# Mutating a nanobody against an SCP2 domain-containing protein

The starting design is a 113-residue nanobody that sits against the helices, strands and loops of an SCP2 domain-containing protein from Pullulanibacillus.

Target: MLIEASKEFVDVLAKKTVFEPLYKKRNIVVALKCENEETWIAFHEGQCSILTEKPDTVDVQVAGKATSLRALMDGSERLMLLEAEGRLELNGHLQDLLALESLFLLTGKHSTLFKH

Starting nanobody: QVQLVESGGGLVQPGRSLRLSCAASGYDITYSVLAWYRQAPGKQRELVASIGVGDRTKYADSVKGRFTISRDNGKNTVYLQMNSLKPEDTAVYYCNVNLDKYWGQGTQVTVSS

In silico complex, binder last:
């Protein structure tokens, strides 16, 4: 579930350069975690990739139930609202979290902001 | 079990071309940033070129216009086409994936008359 959603996310970012300003200058590693699945998305010097092993450091952590992560990643619900409702746990700097929220809203296939 | 195997190095005259290959096993390169680095004797290892998801590339200034990085995800392989080679390109060339985590053994490129 998380690995497929992460691949879709990275594919959309790679295809649509209009979203680059939201991550181009960020060098961060994002961990997404549910029940027994964890994925890592890296932003580095304008590139977005998926790491295949747990990195030594993580700048942003998003954890919750698989259903909550699915709603986030498909663009159905906002990151900060899911956290406020107790459906996700977040760690990281606020500016990184807000950029990540925007990226999921813009890339998700069920996003109310953009249609794919 | 991740292995990266470089090939294609050798001794060539200035102005000639070489094509380096890096075949990965135990690791799917599709969603990775792939890079070629080089290290000359007595020097620090330096980035030569990188290629990311969607084939987004970056090049060191010293190789722009002469070198081209590419990849074939179906063959799990990354390439470096090196044209107009100069003596200062002499180095051991390494491929790298996963943000400096996995490295190949290196392949020697020597440009000499």
């Amino acid at each position: 579930m998380l690995i497929e959603a992460s691949k879709e996310f990275v594919d959309v970012l790679a295809k649509k350069t209009v979203f680059e300003p939201l991550y181009k200058k960020r060098n961060i590693v994002v961990a997404l975690k549910c029940e027994n699945e964890e994925t890592w998305i890296a932003f580095h010097e304008g590139q977005c990739s998926i790491l295949t092993e747990k990195p030594d450091t993580v700048d942003v952590q998003v954890a919750g139930k698989a259903t909550s992560l699915r709603a986030l990643m498909d663009g159905s619900e906002r990151l900060m609202l899911l956290e406020a409702e107790g459906r996700l746990e977040l760690n990281g700097h606020l500016q990184d979290l807000l950029a990540l929220e925007s990226l999921f809203l813009l890339t998700g296939k069920h996003s109310t902001l953009f249609k794919h | 079990q991740v292995q990266l195997v470089e090939s294609g190095g050798g001794l060539v005259q200035p102005g000639r071309s070489l094509r380096l290959s890096c075949a990965a096993s135990g690791y799917d390169i599709t969603y990775s940033v792939l890079a070629w680095y080089r290290q000359a004797p007595g020097k620090q290892r330096e980035l030569v070129a990188s290629i990311g998801v969607g084939d987004r590339t970056k090049y060191a200034d010293s190789v722009k216009g002469r070198f081209t990085i590419s990849r074939d995800n179906g063959k799990n392989t990354v390439y470096l086409q090196m044209n107009s080679l100069k003596p200062e390109d002499t180095a051991v060339y390494y491929c790298n994936v996963n943000l400096d985590k996995y490295w190949g053994q290196g392949t020697q490129v020597t440009v000499s008359s």

Numbering is sequential along each chain. The nanobody's CDR1 and CDR2 reach the target's helices and the strand from Gln47 to Ile50, while CDR3 meets target His44, Leu51 and Glu53. All structures and binding changes here are a model's predictions, not observations. Each trial mutates the current lead, initially this design, and is compared with it.

## Arg56 to Leu

What happens when CDR2's Arg56 becomes leucine? The variant comes out far behind in the prediction. Arginine forms a salt bridge with target Glu20 and hydrogen-bonds to Tyr23 and the backbone of Leu13 and Ala14. Leucine keeps only the backbone hydrogen bond to target Gln47, probably because its side chain offers neither charge nor donors.

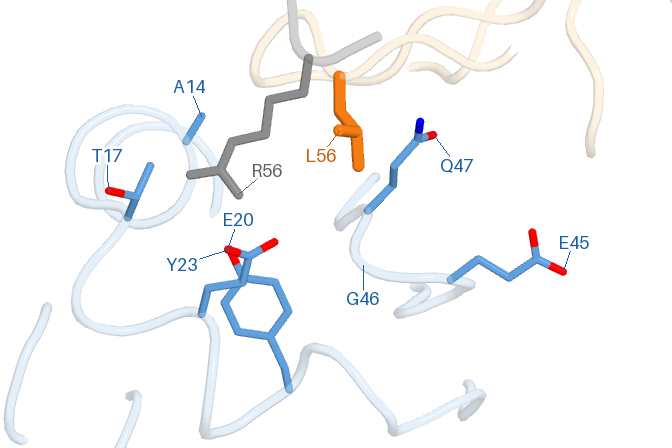
Arg56 to Leu near target Ala14, Glu20 and Tyr23, with the old side chain gray, the new one orange and target residues blue. In every panel, a dashed line is a polar contact in that particular model; the discussion ignores those that don't recur across predictions.

## Gly52 to Val and Tyr102 to Leu

How do valine in CDR2 and leucine in CDR3 fare together? They are predicted to be strongly deleterious. Val52 rests on target Gln47, which glycine only grazes, but binder Val33 loses that contact. Target Glu53 loses its hydrogen bond from Tyr102 and its salt bridge with binder Lys101, which turns to target Asp56. Either mutation could be responsible.

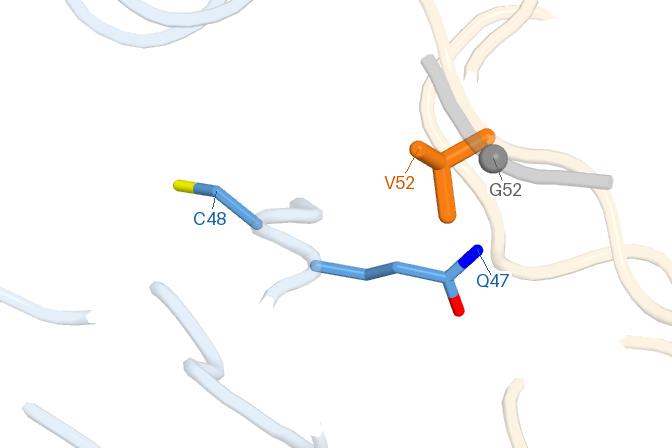
Gly52 to Val beside target Gln47 and Cys48.

## Gly52 to Ser and Asn98 to Gly

What about serine at CDR2 position 52 with glycine at CDR3 position 98? The prediction puts this pair far behind. The original residues only brush the target, Gly52 at Gln47 and Asn98 at Leu51 and Thr52. The variant cannot be placed reliably, so the cause is unclear.

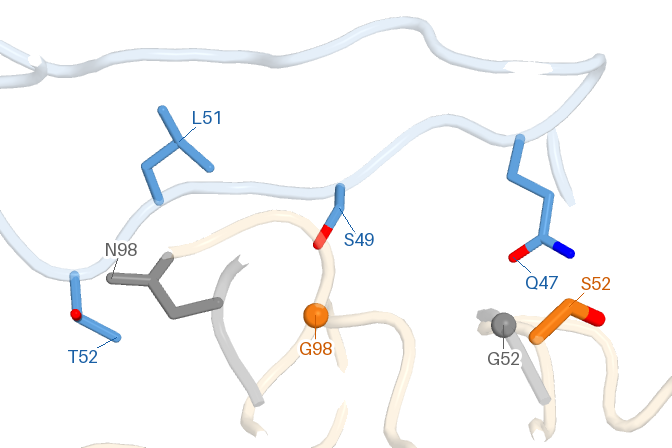
Asn98 to Gly and Gly52 to Ser near target Gln47, Ser49, Leu51 and Thr52.

## Tyr27 to Phe and Tyr31 to Thr

What follows from replacing both CDR1 tyrosines? The variant comes out behind in the prediction. Phe27 lies against target Thr52 as tyrosine does. Tyr31 covers target Lys7, Val10, Asp11 and Ile50 and hydrogen-bonds to Asp11, whereas threonine keeps only the Lys7 contact and the backbone bond to Ile50. That loss is the likelier cause, though it is not isolated.

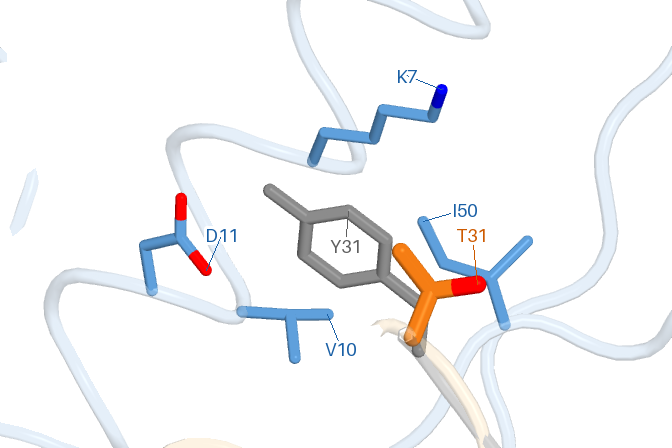
Tyr31 to Thr among target Lys7, Val10, Asp11 and Ile50.

## Asn98 to Ser

How does serine do at CDR3 position 98? It is predicted to be beneficial, and this variant becomes the current lead. Asparagine skims target Leu51 and Thr52, while serine makes no consistent contact. Binder Lys101 also loses its salt bridge to target Glu53, so the contacts do not explain the gain.

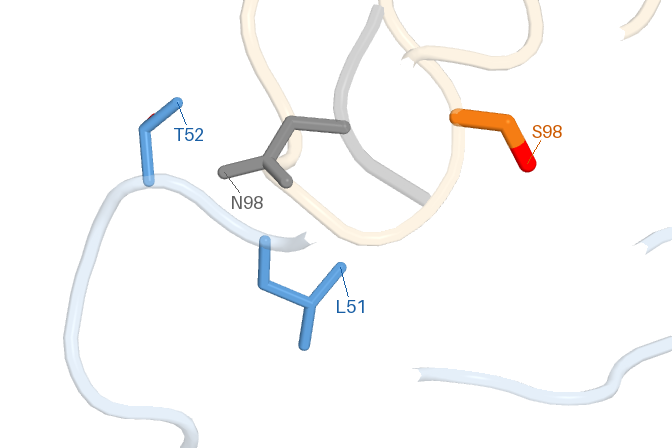
Asn98 to Ser near target Leu51 and Thr52.

## Tyr31 to Val and Leu99 to Glu

What if CDR1 takes a valine and CDR3 a glutamate? The result falls far behind in the prediction, with no dependable binding arrangement. Valine lacks Tyr31's ring and hydroxyl, and glutamate puts a charge where Leu99 rests on target His44 and Leu51. Both could plausibly hurt.

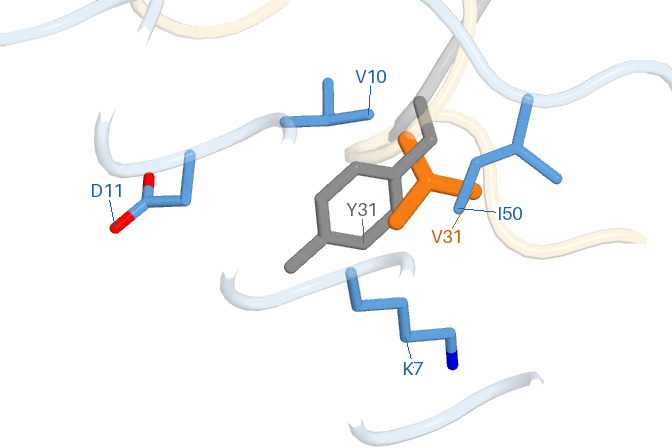
Tyr31 to Val near target Lys7, Val10, Asp11 and Ile50.

## Tyr31 to Arg

What does arginine alone do at position 31? It is predicted to be strongly deleterious. It forms a salt bridge with target Asp11 and still contacts Lys7, but gives up Val10, Ile50 and the backbone bond to Ile50. Charge pairing apparently cannot replace tyrosine's fit between helix and strand.

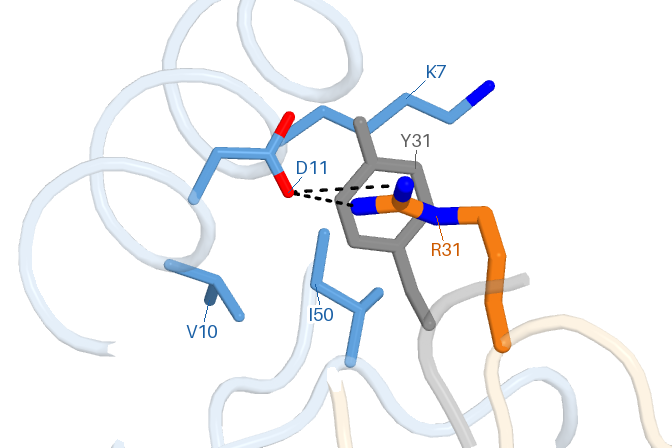
Arginine replacing Tyr31 beside target Lys7, Val10, Asp11 and Ile50.

## Gly54 to Phe and Leu99 to Arg

How do larger residues at CDR2 position 54 and CDR3 position 99 fare? They come out far behind, and the prediction settles on no trustworthy complex. Gly54 lies just within reach of target Ala14, where a ring may crowd the helix. Arginine may also be ill suited to Leu99's place on target His44 and Leu51.

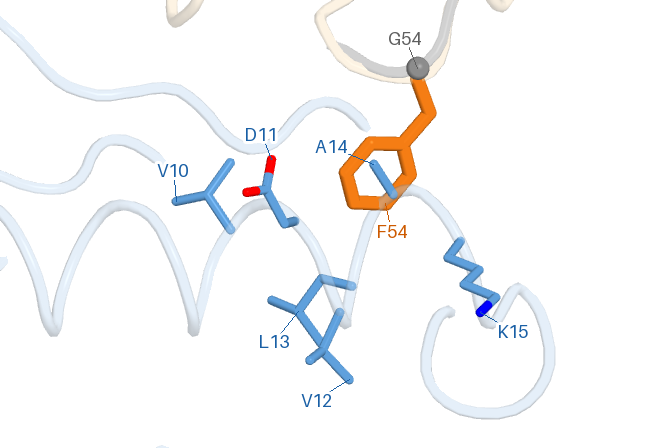
Gly54 to Phe near target Asp11, Ala14 and Lys15, with the variant laid onto the earlier design's pose.

## Val53 to Asn and Lys101 to Gly

What comes of asparagine in CDR2 and glycine in CDR3? A strongly deleterious effect is predicted, and the nanobody's position becomes uncertain. Val53 nestles against target Val10 and Ala14, a nonpolar patch that would serve an amide poorly. Lys101 merely grazes target Asp56, but glycine could loosen the loop, so neither mutation can be singled out.

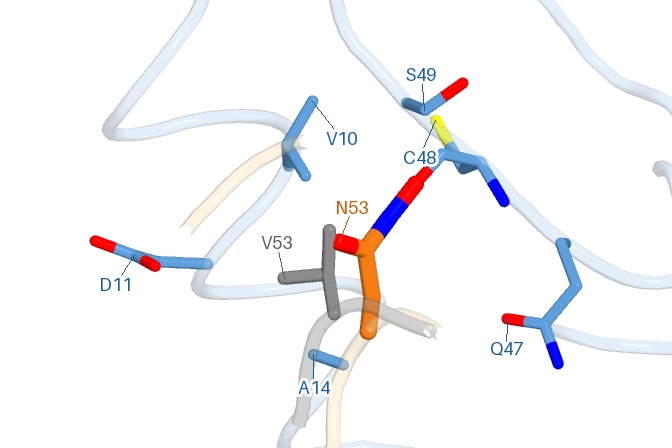
Val53 to Asn near target Val10, Ala14 and Ser49.

## Tyr102 to His

What changes with histidine at CDR3 position 102? The design drops behind in the prediction. Tyrosine leans on target Glu53 and hydrogen-bonds to it, while histidine holds no lasting contact, perhaps because it is too short.

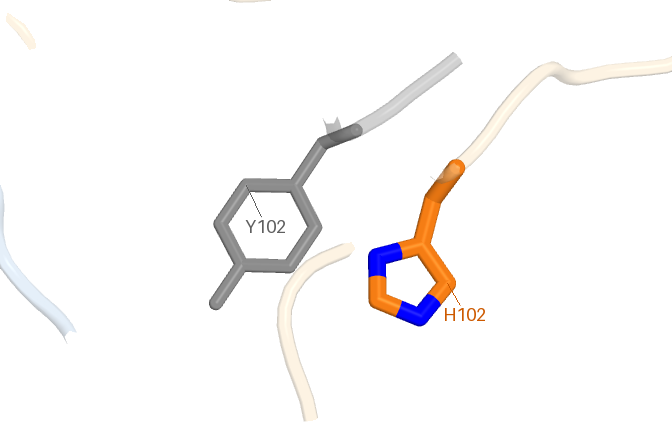
Tyr102 to His, with the old binder laid onto the new pose and no target residue close enough to draw.

## Tyr31 to Leu and Lys58 to Ser

How does leucine in CDR1 combine with serine in CDR2? The pair is predicted to be strongly deleterious and yields no reliable placement. Leucine cannot supply Tyr31's hydrogen bond to target Asp11, and serine probably cannot reach the target Glu45 backbone as Lys58 does. Earlier trials make position 31 the stronger suspect.

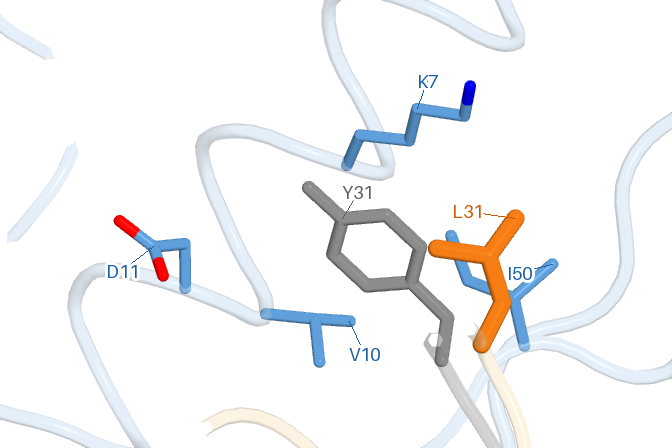
Tyr31 to Leu among target Lys7, Val10, Asp11 and Ile50.

## Lys101 to Arg

Does swapping one positive residue for another in CDR3 matter? It is predicted to be neutral, and the current lead stays. Arginine turns lysine's glancing contact with target Asp56 into a salt bridge. If that bridge is exposed to water, it may be worth little.

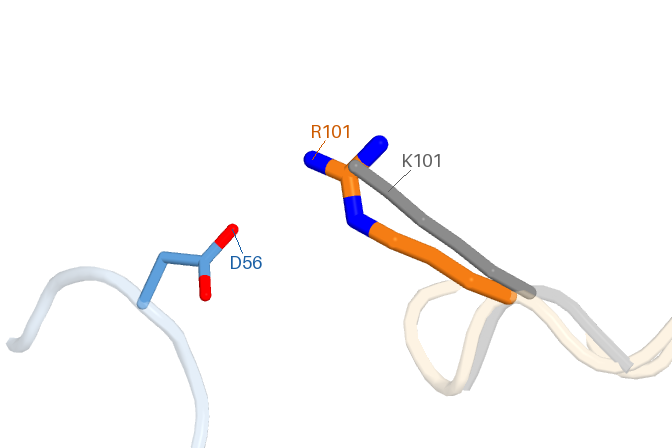
Lys101 to Arg beside target Asp56.

## Arg56 to Phe

What does an aromatic ring do at CDR2 position 56? It lands far behind in the prediction. Arginine's salt bridge and hydrogen bonds vanish, leaving faint contact with target Ala14, Thr17 and Gln47, and binder Tyr31 loses target Asp11. As with leucine, nonpolar bulk seems a poor match for this polar site.

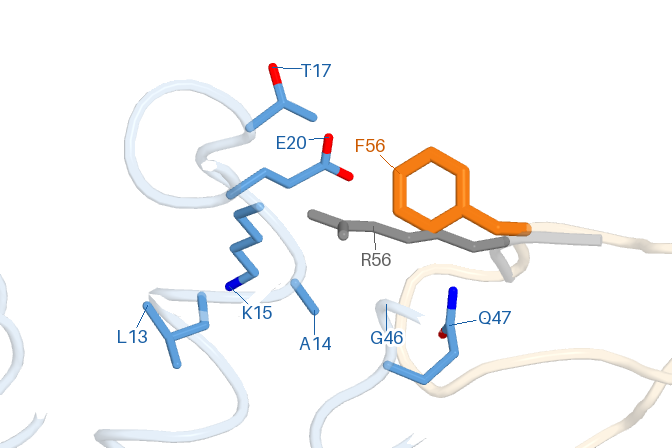
Arg56 to Phe near target Leu13, Ala14, Thr17, Glu20 and Gln47.

## Lys58 to Asn

What happens with asparagine at CDR2 position 58? The variant comes out about level in the prediction and is not carried forward. Lysine's hydrogen bond to the target Glu45 backbone gives way to a light touch on Gln47, suggesting that the bond contributes little.

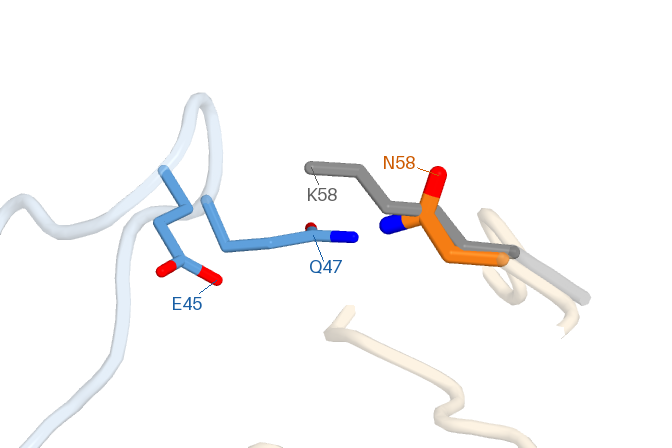
Lys58 to Asn near target Glu45 and Gln47.

## Tyr27 to Leu and Lys101 to Gln

How do leucine in CDR1 and glutamine in CDR3 fare together? They come out far ahead in the prediction, giving a new current lead. Leu27 has less contact with target Thr52 than tyrosine does. Where lysine only skims target Asp56, Gln101 lies against Leu51 and Glu53 and hydrogen-bonds to Thr52 and the backbone of Thr52 and Glu53.

Binder Ser98 also gains a hydrogen bond to the target Thr52 backbone, binder Val53 reaches target Ser49, and binder Lys58 pairs with target Glu45. An amide both donates and accepts hydrogen bonds, which suits a loop's backbone. Leucine may make room for it, however, so the credit belongs to the pair.

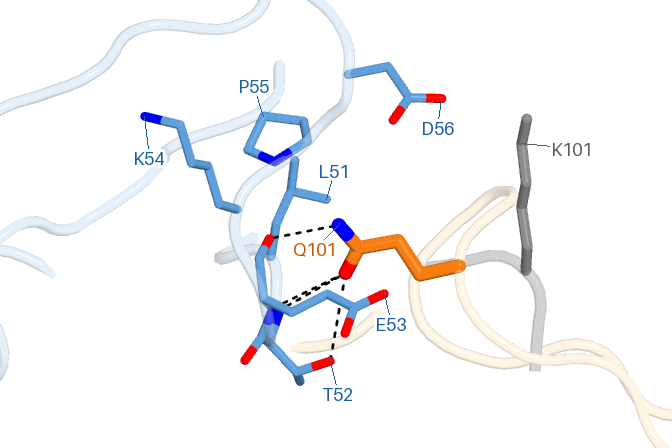
Lys101 to Gln near target Leu51, Thr52, Glu53 and Asp56.

## Gly52 to Arg

What does arginine do at CDR2 position 52? It is predicted to be strongly deleterious, leaving no credible pose. Glycine sits just beside target Gln47. Since the variants carrying valine or serine here also fall far behind, the site may lack room for a side chain, or the loop may need glycine's flexibility.

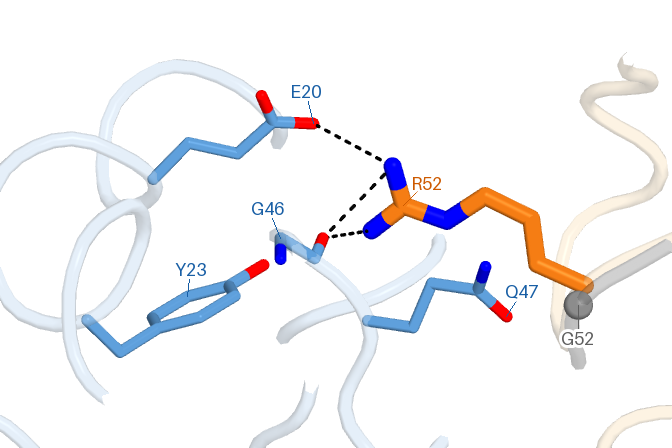
Gly52 to Arg near target Glu20, Tyr23 and Gln47.

## What this target wants from a binder

The best design carries Tyr27 to Leu, Asn98 to Ser and Lys101 to Gln. It comes out far ahead of the start in the prediction, with a confidently modelled interface.

Final nanobody: QVQLVESGGGLVQPGRSLRLSCAASGLDITYSVLAWYRQAPGKQRELVASIGVGDRTKYADSVKGRFTISRDNGKNTVYLQMNSLKPEDTAVYYCNVSLDQYWGQGTQVTVSS

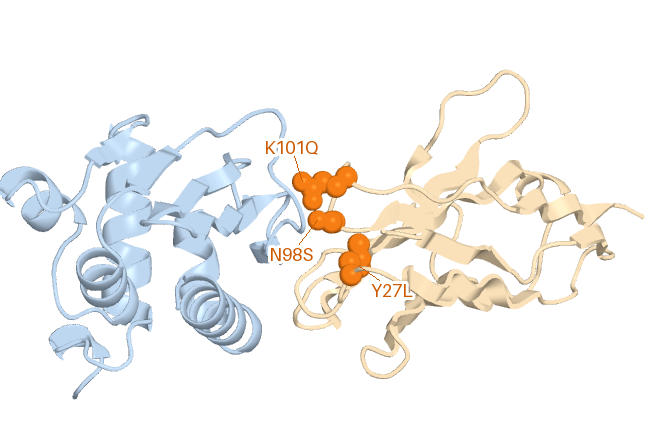
The whole final complex, with the target pale blue, the binder pale orange and side chains that differ from the start as orange spheres.

The predictions favor two anchors on the binder. Tyr31 spans target Val10 and Ile50 while hydrogen-bonding to Asp11, and Arg56 pairs with target Glu20 while bonding to the helix backbone. Along the target's loop from Leu51 to Glu53, they favor uncharged hydrogen-bonding residues: Ser98, Tyr102 and Gln101, the last tested only together with Leu27.

They also favor keeping binder Gly52 and, on the weaker evidence of paired mutations, Gly54 and the nonpolar Val53 and Leu99. Position 58 tolerates asparagine. The predictions argue against nonpolar replacements for Arg56, side chains at position 52, and giving up Tyr31's broad contact for a salt bridge.